# Nanobody mutations against a bacterial NAD-dependent epimerase/dehydratase

The target was a bacterial protein of the NAD-dependent epimerase/dehydratase family.

Target sequence: MVFASSAQAVEGYPLDYQVRPDDAPRPKNLYGASKAFGEGIAAYFAHQEGLSALSVRLANFCALEAGRQISARAMSAFLSHRDAADLLDRCIRVTNVHHAVVHGISDNRYKRLSLEETSRLLGYHPQDDAFRLSGFV

Starting nanobody, numbered sequentially along the chain: QVKLEESGGGLVQAGRSLRLSCAASEHLSGFFLMGWFRQAPGKERESVAVISSILGRTSYADSVKGRFTISRDNAKKTLYLQMNSLKPEDTAVYYCAALYKDDEKGVSWGQGTQVTVSS

Modelled complex:
């Protein structure tokens, strides 16, 4: 099972804090709260019913032109179309994973969500960097 | 919007050092990152060095790695660029920039300071 969670499930952390997959949910709105609830449901089915389950916290999924927007939130949370497609393909193909939370974010120089854990689990290495697209790096 | 005031530029001989300062009119805690950019005659503005406000993570252009060091002093509301082993290719107007955490405020730029490196 692949559950489409959201960076909104952890939006309550400071913008310049890099959220890890095992950080407790901290939503700022009911949409984010519903995604945090969905992550809990995925964990239940994985641990109690034996279903293989990945919860994917998708960041700001948008076109490359949007990655040129000069805003701390927009750049640090950017997720390009091609990086999202690569991540989801890896989530579908992965075997021997019982339960995990993974982060759907591009390789922004300063990332809202950490990639180390997701890269280790899935071999995910995103191509795009919103800070480079905007001229900051 | 914050006022950013650069100082420390000037004419300097190749191989020597300069230290640029950028005084901010606001506490640095409101910025997601701050950085130094430069523009040489006939070229586009380029990123030189960038520092994150909380983690202290830095990024440098390849052409300045090992020679330039970005730092900040939160108590003095000041960003620094230590420029060592200066080369004629470093000649440019150097700009300080601050990117707000608040998306509605965006980025603020200083007026620039001229650095000229002679052979």
């Amino acid at each position: 099972m692949v559950f489409a969670s959201s960076a909104q499930a952890v939006e309550g952390y400071p913008l310049d804090y890099q959220v890890r997959p095992d950080d407790a949910p901290r939503p700022k709105n009911l949409y984010g709260a519903s995604k945090a609830f969905g992550e809990g449901i995925a964990a239940y089915f994985a641990h109690q019913e034996g279903l293989s389950a990945l919860s994917v916290r998708l960041a700001n999924f948008c076109a490359l032109e949007a990655g040129r927007q000069i805003s701390a939130r927009a750049m640090s949370a950017f997720l390009s179309h091609r990086d999202a497609a690569d991540l989801l393909d890896r989530c579908i193909r992965v075997t021997n994973v019982h339960h995990a939370v993974v982060h759907g974010i591009s390789d922004n120089r300063y990332k809202r969500l950490s990639l180390e854990e997701t890269s280790r689990l899935l071999g995910y290495h995103p191509q795009d960097d919103a800070f480079r697209l905007s001229g900051f790096v | 919007q914050v006022k950013l005031e650069e100082s420390g530029g000037g004419l300097v001989q190749a191989g020597r050092s300069l230290r640029l300062s950028c005084a901010a009119s606001e506490h640095l805690s409101g910025f997601f990152l701050m950085g130094w950019f430069r523009q040489a005659p006939g070229k586009e503005r380029e990123s030189v060095a960038v520092i994150s406000s909380i983690l202290g993570r830095t990024s440098y252009a390849d052409s300045v790695k090992g020679r330039f060091t970005i730092s900040r002093d939160n108590a003095k509301k000041t960003l620094y660029l230590q420029m060592n082993s200066l080369k004629p290719e470093d000649t440019a107007v150097y700009y300080c920039a601050a990117l707000y955490k608040d998306d509605e405020k965006g980025v603020s730029w200083g007026q620039g300071t001229q650095v000229t490196v002679s052979s």

Every structure and binding outcome you will meet here was predicted by computation, not measured.

## 1. Positions 58 and 99

We began with two nanobody mutations, threonine 58 to isoleucine and leucine 99 to threonine. Thr58, in CDR2, only grazed the target's Tyr110, while Leu99, in CDR3, rested against target Ser71, Ala72 and Met75.

Against the template, meaning the best design so far, predicted binding was far weaker. No reliable complex emerged. Shortening Leu99 may have removed useful hydrophobic surface, although either mutation could have been responsible.

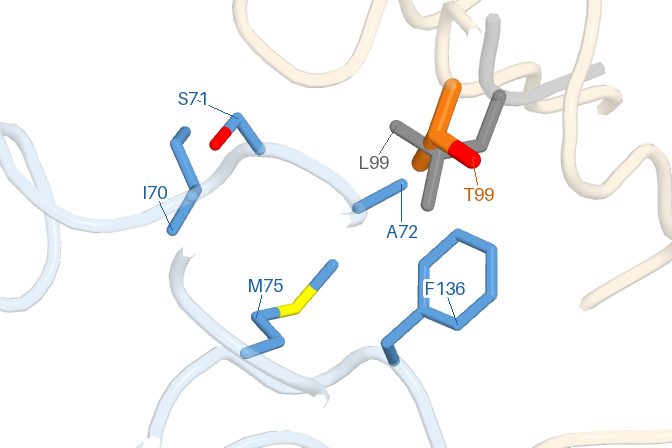
Leucine 99 to threonine near target Ser71, Ala72 and Met75, with the old side chain gray, the new one orange and target residues blue. Each close-up shows one of several predicted models, with close polar atoms joined by dashes; the discussion ignores those that don't recur across predictions.

## 2. Positions 52 and 57

Next came serine 52 to valine and arginine 57 to isoleucine, both in CDR2. Ser52 lay against the target's Tyr110, which Arg57 just brushed.

The pair appeared to impair binding in the model. Val52 still met Tyr110, but Ile57 found no lasting partner. Such small contact changes did not explain the loss.

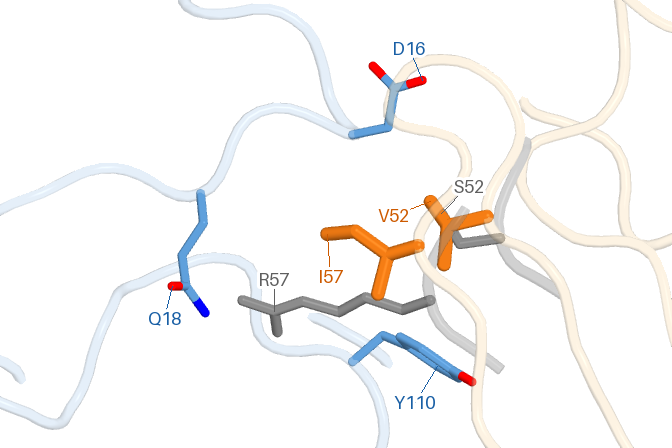
Serine 52 to valine and arginine 57 to isoleucine, with target Asp16, Gln18 and Tyr110.

## 3. Positions 99 and 107

This candidate changed leucine 99 to arginine and valine 107 to isoleucine. In CDR3, Leu99 covered target Ser71, Ala72 and Met75, and Val107 touched target Ile70 and Phe136.

The computed verdict was strongly destabilizing for binding, with no dependable placement of the nanobody. Burying a charge at 99 seemed a likelier problem than adding one carbon at 107.

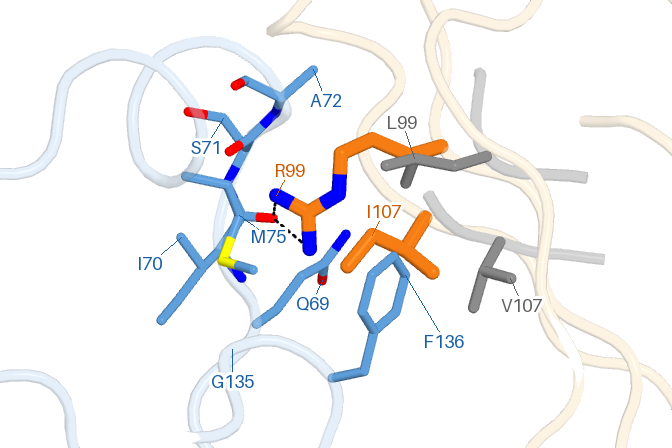
Leucine 99 to arginine and valine 107 to isoleucine, with target Ile70, Ser71, Ala72, Met75 and Phe136.

## 4. Position 50

Here was a single mutation, valine 50 to arginine, at a CDR2 residue that leaned on the target's Tyr110.

Beside the template, predicted binding was about equivalent. Arg50 reached target Val137, and the nanobody's Ser59 gained a hydrogen bond to Tyr110. But the new positive charge sat near the target's Arg109, so repulsion may have cancelled those gains. The template stayed.

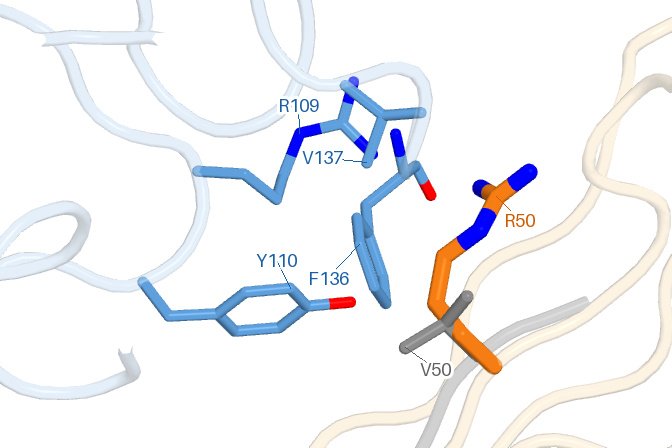
Valine 50 to arginine, with target Arg109, Tyr110, Phe136 and Val137.

## 5. Positions 33 and 54

Then came leucine 33 to valine and isoleucine 54 to phenylalanine. Leu33, in CDR1, contacted three target aromatics, Tyr110, Phe131 and Phe136. Ile54, in CDR2, touched only target Asp16.

Together they appeared to improve modelled binding, and this candidate became the template. Val33 kept Tyr110 and Phe136, while Phe54 spread across target Asp16, Tyr17, Gln18, Tyr110 and Lys111. The nanobody's Asp103 also gained a hydrogen bond to the backbone of target Ala72. The broader ring or the trimmed side chain could have improved the fit.

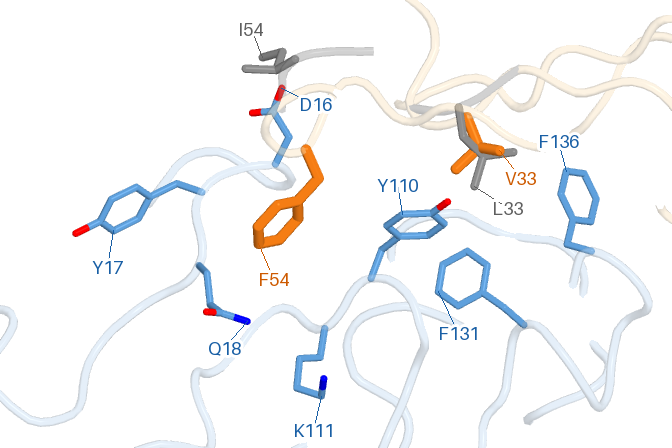
Isoleucine 54 to phenylalanine and leucine 33 to valine near target Asp16, Tyr110 and Phe136, with the old binder superimposed on the new pose.

## 6. Position 54

Now consider phenylalanine 54 to arginine. The ring had been touching target Asp16, Tyr17, Gln18, Tyr110 and Lys111.

The change was predicted to stabilize binding, and it was carried forward. Arg54 touched only Asp16 and Tyr17, but formed a salt bridge with Asp16. Elsewhere on the nanobody, Arg57 and Ser59 gained hydrogen bonds to Tyr110, and Val50 reached target Phe136. Matching the charge apparently mattered more than covering a wide area.

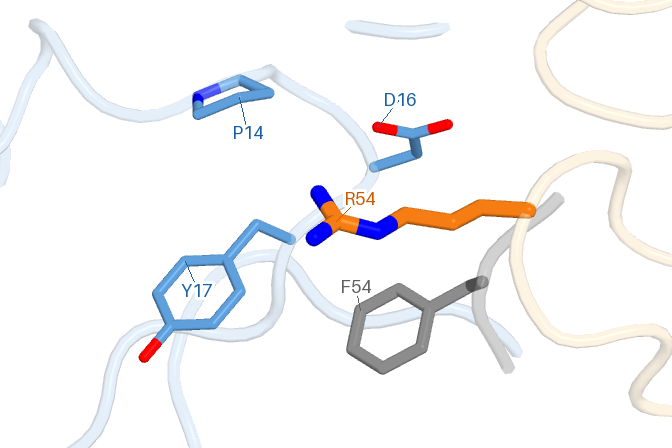
Phenylalanine 54 to arginine near target Pro14, Asp16 and Tyr17, with the old binder superimposed on the new pose.

## 7. Position 57

The next candidate changed arginine 57 to serine. Arg57 hydrogen-bonded to the backbone of target Arg109 and, through its own backbone, to target Tyr110.

Compared with the template, expected binding was much weaker. Ser57 only skimmed Tyr110, and the nanobody's Ser59 lost its hydrogen bond to that residue. The long arginine had probably helped hold this stretch of CDR2 in place.

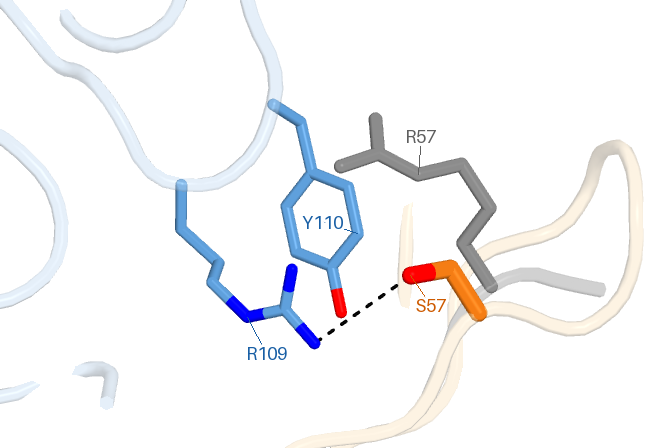
Arginine 57 to serine, with target Arg109 and Tyr110.

## 8. Positions 32 and 57

Here phenylalanine 32 to asparagine accompanied arginine 57 to isoleucine. Phe32, in CDR1, nestled among target Leu15, Asp16, Ala72, Ser76, Tyr110 and Phe131. Arg57 made its hydrogen bonds to target Arg109 and Tyr110.

These mutations appeared to impair predicted binding severely, leaving no trustworthy complex. A small polar amide would fill the ring's space poorly, and isoleucine offered no side-chain hydrogen bond, so both could have contributed.

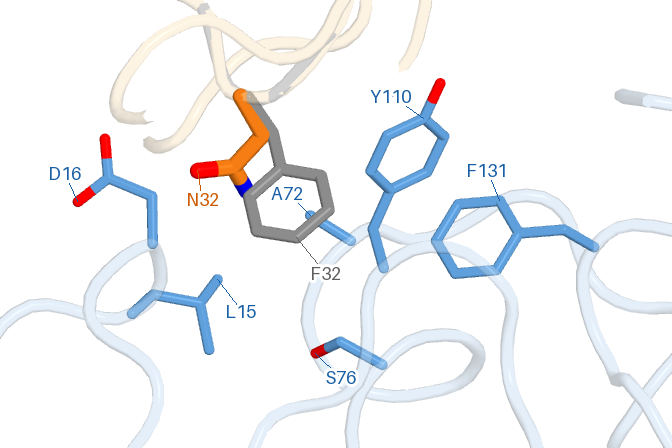
Phenylalanine 32 to asparagine near target Leu15, Tyr110 and Phe131, with the variant superimposed on the earlier design's pose.

## 9. Positions 32 and 54

This candidate paired phenylalanine 32 to valine with arginine 54 to lysine. Phe32 filled the hollow lined by target Leu15, Ala72, Tyr110 and Phe131, and Arg54 formed the salt bridge with target Asp16.

The modelled effect was heavily destabilizing, and the nanobody found no convincing position. Since lysine retained the charge, suspicion fell mainly on the lost ring.

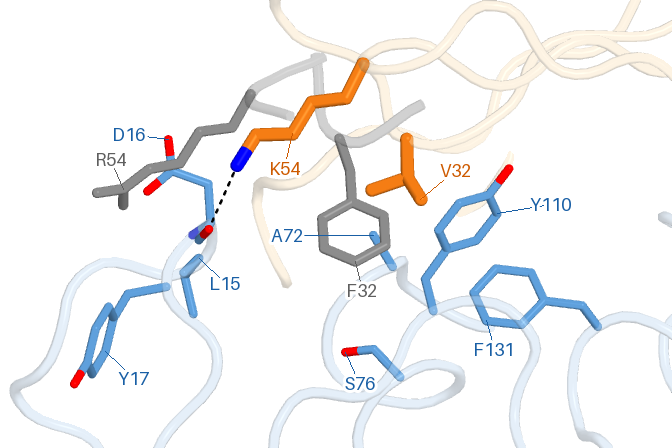
Phenylalanine 32 to valine and arginine 54 to lysine, with target Leu15, Asp16, Tyr17, Tyr110 and Phe131.

## 10. Position 32

What about phenylalanine 32 to leucine, on its own? Recall that this ring joined target Leu15 and Asp16 to the Ala72 helix, Tyr110 and Phe131.

Predicted binding fell far below the template's, again without a reliable complex. This time the cause was isolated. Leucine was still hydrophobic, so the site probably needed the size and flat shape of an aromatic ring.

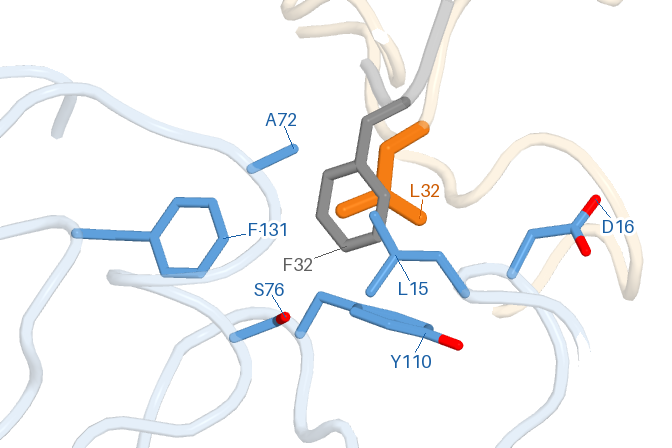
Phenylalanine 32 to leucine, with target Leu15, Asp16, Ala72, Ser76, Tyr110 and Phe131.

## 11. Positions 55 and 107

We turned to leucine 55 to glycine and valine 107 to leucine. Leu55, in CDR2, had no persistent target contact, and Val107 now touched only target Ile70.

The pair appeared to strengthen computed binding and became the new template. Leu107 reached both Ile70 and Phe136, although the nanobody's Asp103 no longer rested against target Arg73. Gly55 stayed clear of the target. Longer hydrophobic reach was a plausible explanation, but glycine might also have eased the CDR2 turn.

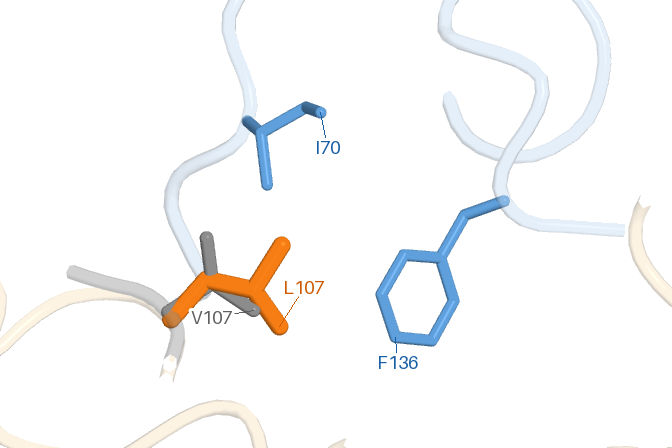
Valine 107 to leucine, with target Ile70 and Phe136.

## 12. Positions 54 and 103

Next were arginine 54 to valine and aspartate 103 to tyrosine. Arg54 met target Asp16 and Tyr17. Asp103, in CDR3, hydrogen-bonded to target Ser71 and the backbone of Ala72 and Arg73.

The prediction was a large destabilization. Val54 touched Asp16 without a salt bridge, Tyr103 scarcely reached Ser71, and the nanobody's Ser59 lost its bond to Tyr110. Two polar anchors had gone at once, so their shares could not be separated.

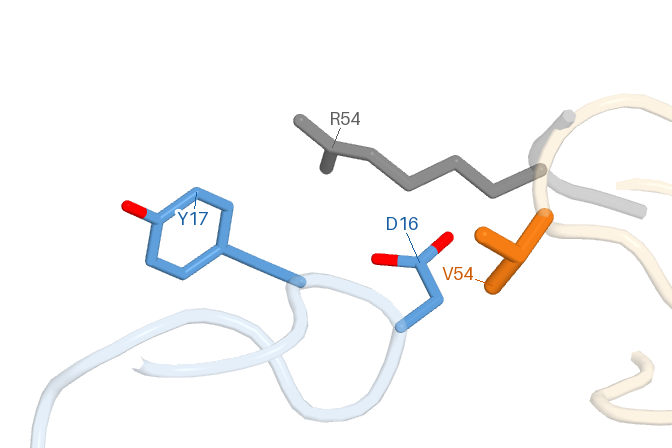
Arginine 54 to valine, with target Asp16 and Tyr17.

## 13. Positions 33 and 103

This candidate combined valine 33 to tryptophan with aspartate 103 to asparagine. Val33 sat against target Tyr110 and Phe136, while Asp103 gripped target Ser71 through Arg73.

Relative to the template, modelled binding was far weaker, and no credible arrangement emerged. Tryptophan may have crowded the aromatics. Equally, neutral asparagine may have been a poorer partner for the backbone amides at the start of a helix, which often favor a negative charge.

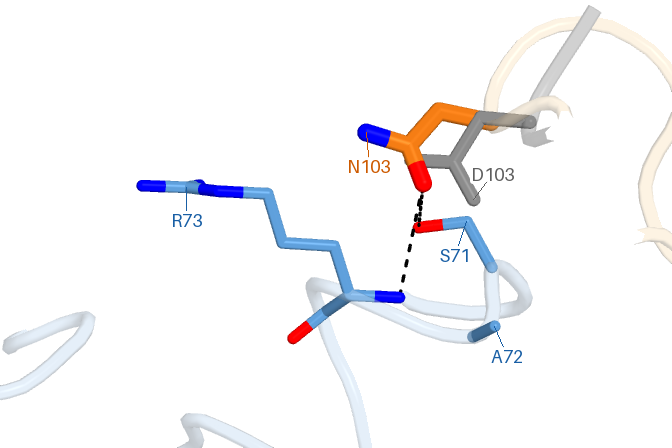
Aspartate 103 to asparagine, with target Ser71, Ala72 and Arg73.

## 14. Positions 51 and 99

Then we had isoleucine 51 to valine and leucine 99 to phenylalanine. Ile51, in CDR2, made glancing contact with target Tyr110, and Leu99 lay on target Ser71 and Ala72.

The mutations appeared to damage predicted binding greatly. Val51 behaved much as before, and Phe99 actually added target Met75 and Phe136. But look at the rest of the nanobody: Ser59 lost its bond to Tyr110, Lys101 stopped resting on Asp16, and Leu107 left Ile70. The bulky ring may have displaced its neighbors.

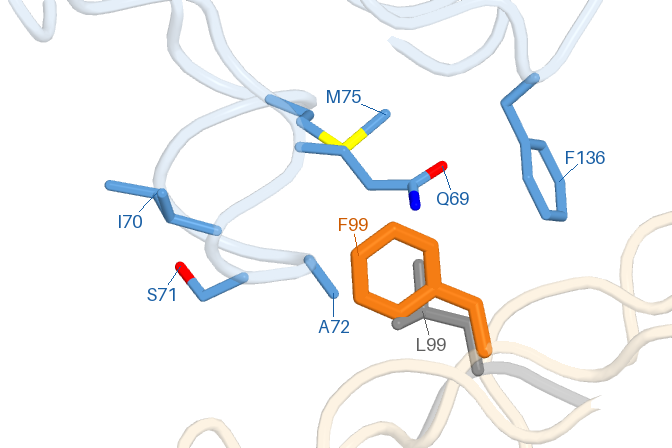
Leucine 99 to phenylalanine, with target Ile70, Ser71, Ala72, Met75 and Phe136.

## 15. Positions 57 and 58

Here the mutations were arginine 57 to tyrosine and threonine 58 to serine. Arg57 lay against target Tyr110 and bonded to it through its own backbone, while Thr58 just grazed it.

The computed verdict was sharply destabilizing. Yet Tyr57 kept both interactions and also touched target Arg109, and Ser58 still brushed Tyr110. The contacts offered no explanation.

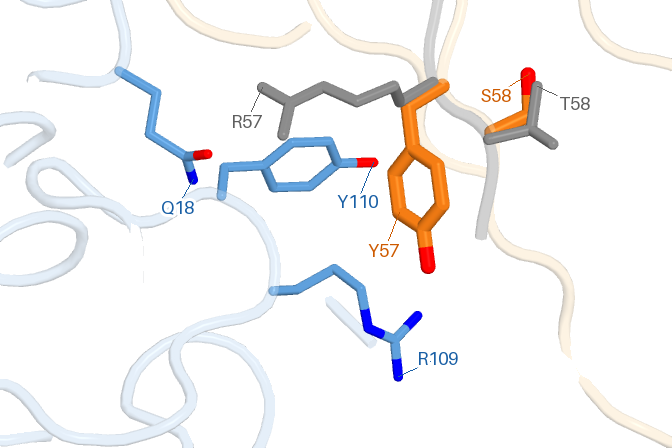
Arginine 57 to tyrosine and threonine 58 to serine, with target Gln18, Arg109 and Tyr110.

## 16. Position 54

This candidate changed arginine 54 to phenylalanine, restoring an earlier residue in the current template. Arg54 had been touching target Tyr17 and pairing with Asp16.

Against the template, expected binding was much weaker. Phe54 contacted target Leu15, Asp16, Tyr110 and Lys111, but the salt bridge vanished. The nanobody also lost the Ser59 bond to Tyr110 and the contacts of Ser47 and Val50 with target Val137. This agreed with candidate 6: a broad ring seemed a poor substitute for charge.

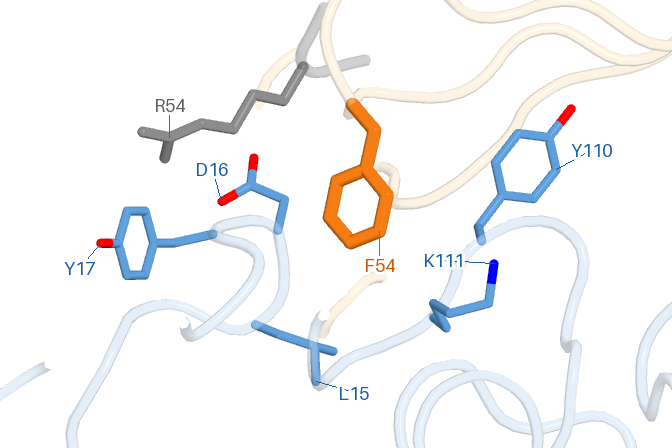
Arginine 54 to phenylalanine, with target Leu15, Asp16, Tyr17, Tyr110 and Lys111.

## 17. Positions 54 and 59

Now take arginine 54 to lysine with serine 59 to threonine. Arg54 engaged target Asp16 and Tyr17, and Ser59, in CDR2, hydrogen-bonded to target Arg109 and Tyr110.

The pair appeared to have little effect on modelled binding, so the template stayed. Thr59 kept both bonds and added contact with target Val137. Lys54 touched Asp16 without a salt bridge. Its nearby charge may have sufficed, or threonine may have offset a loss.

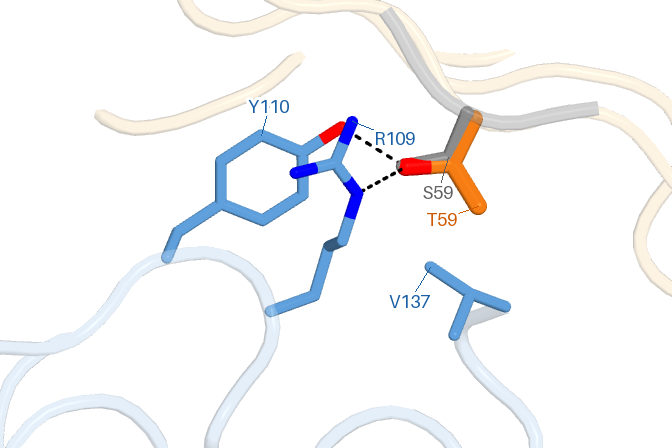
Serine 59 to threonine, with target Arg109, Tyr110 and Val137.

## 18. Positions 33 and 107

This candidate carried valine 33 to phenylalanine and leucine 107 to aspartate. Val33 touched target Tyr110 and Phe136, and Leu107 spanned target Ile70 and Phe136.

The predicted effect was strongly destabilizing, with no dependable complex. Crowding at 33 or a charge against the hydrophobic patch at 107 could each have accounted for it.

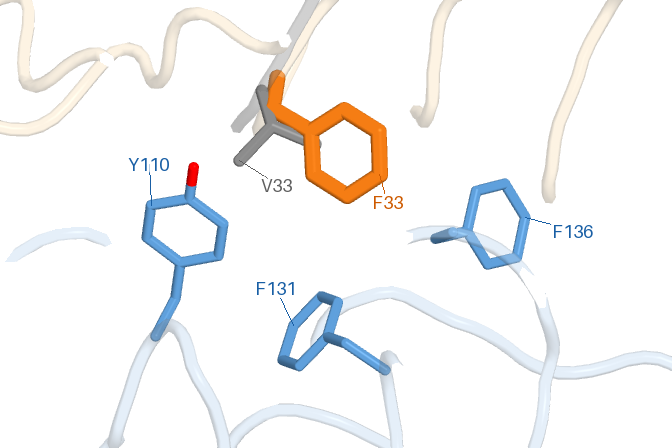
Valine 33 to phenylalanine, with target Tyr110, Phe131 and Phe136.

## What the predictions favored

The best design was candidate 11. It differed from the start by leucine 33 to valine, isoleucine 54 to arginine, leucine 55 to glycine and valine 107 to leucine. Its predicted binding was far better than the starting nanobody's, and its interface was modelled with confidence.

Best sequence: QVKLEESGGGLVQAGRSLRLSCAASEHLSGFFVMGWFRQAPGKERESVAVISSRGGRTSYADSVKGRFTISRDNAKKTLYLQMNSLKPEDTAVYYCAALYKDDEKGLSWGQGTQVTVSS

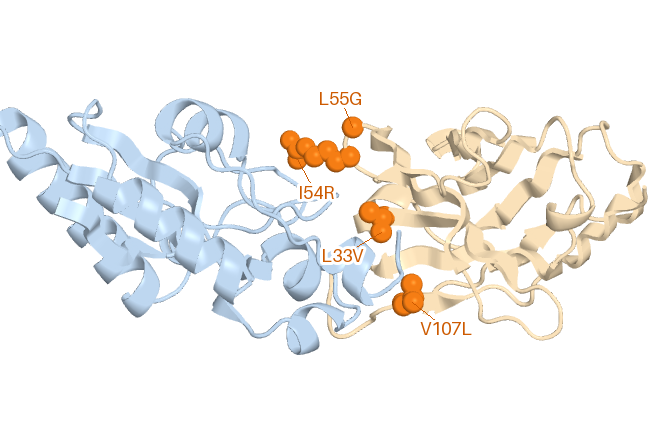
The whole final complex, with the target pale blue, the binder pale orange and side chains that differ from the start as orange spheres.

So what did this target want? The predictions favored phenylalanine at nanobody position 32, where even leucine fell short, supported by moderately sized aliphatic residues: Val33 against target Tyr110 and Phe136, Leu99 on Ser71 and Ala72, and Leu107 across Ile70 and Phe136. The nanobody's framework residues Phe37 and Ser47 also held Phe136, although neither was varied.

Around that core, they favored a positive residue at nanobody position 54, joining Lys101 beside target Asp16. They also favored arginine at 57, a small hydroxyl side chain at 59 facing target Arg109 and Tyr110, and aspartate at 103 against the start of the Ala72 helix.

The clearest things to avoid were shrinking Phe32, cutting Arg57 down to serine and giving up the charge at 54. Aromatic bulk at 33 or 99, charge at 99 or 107 and replacing Asp103 also looked unfavorable, though only in paired mutations. Above all, touching more of the target did not by itself improve predicted binding.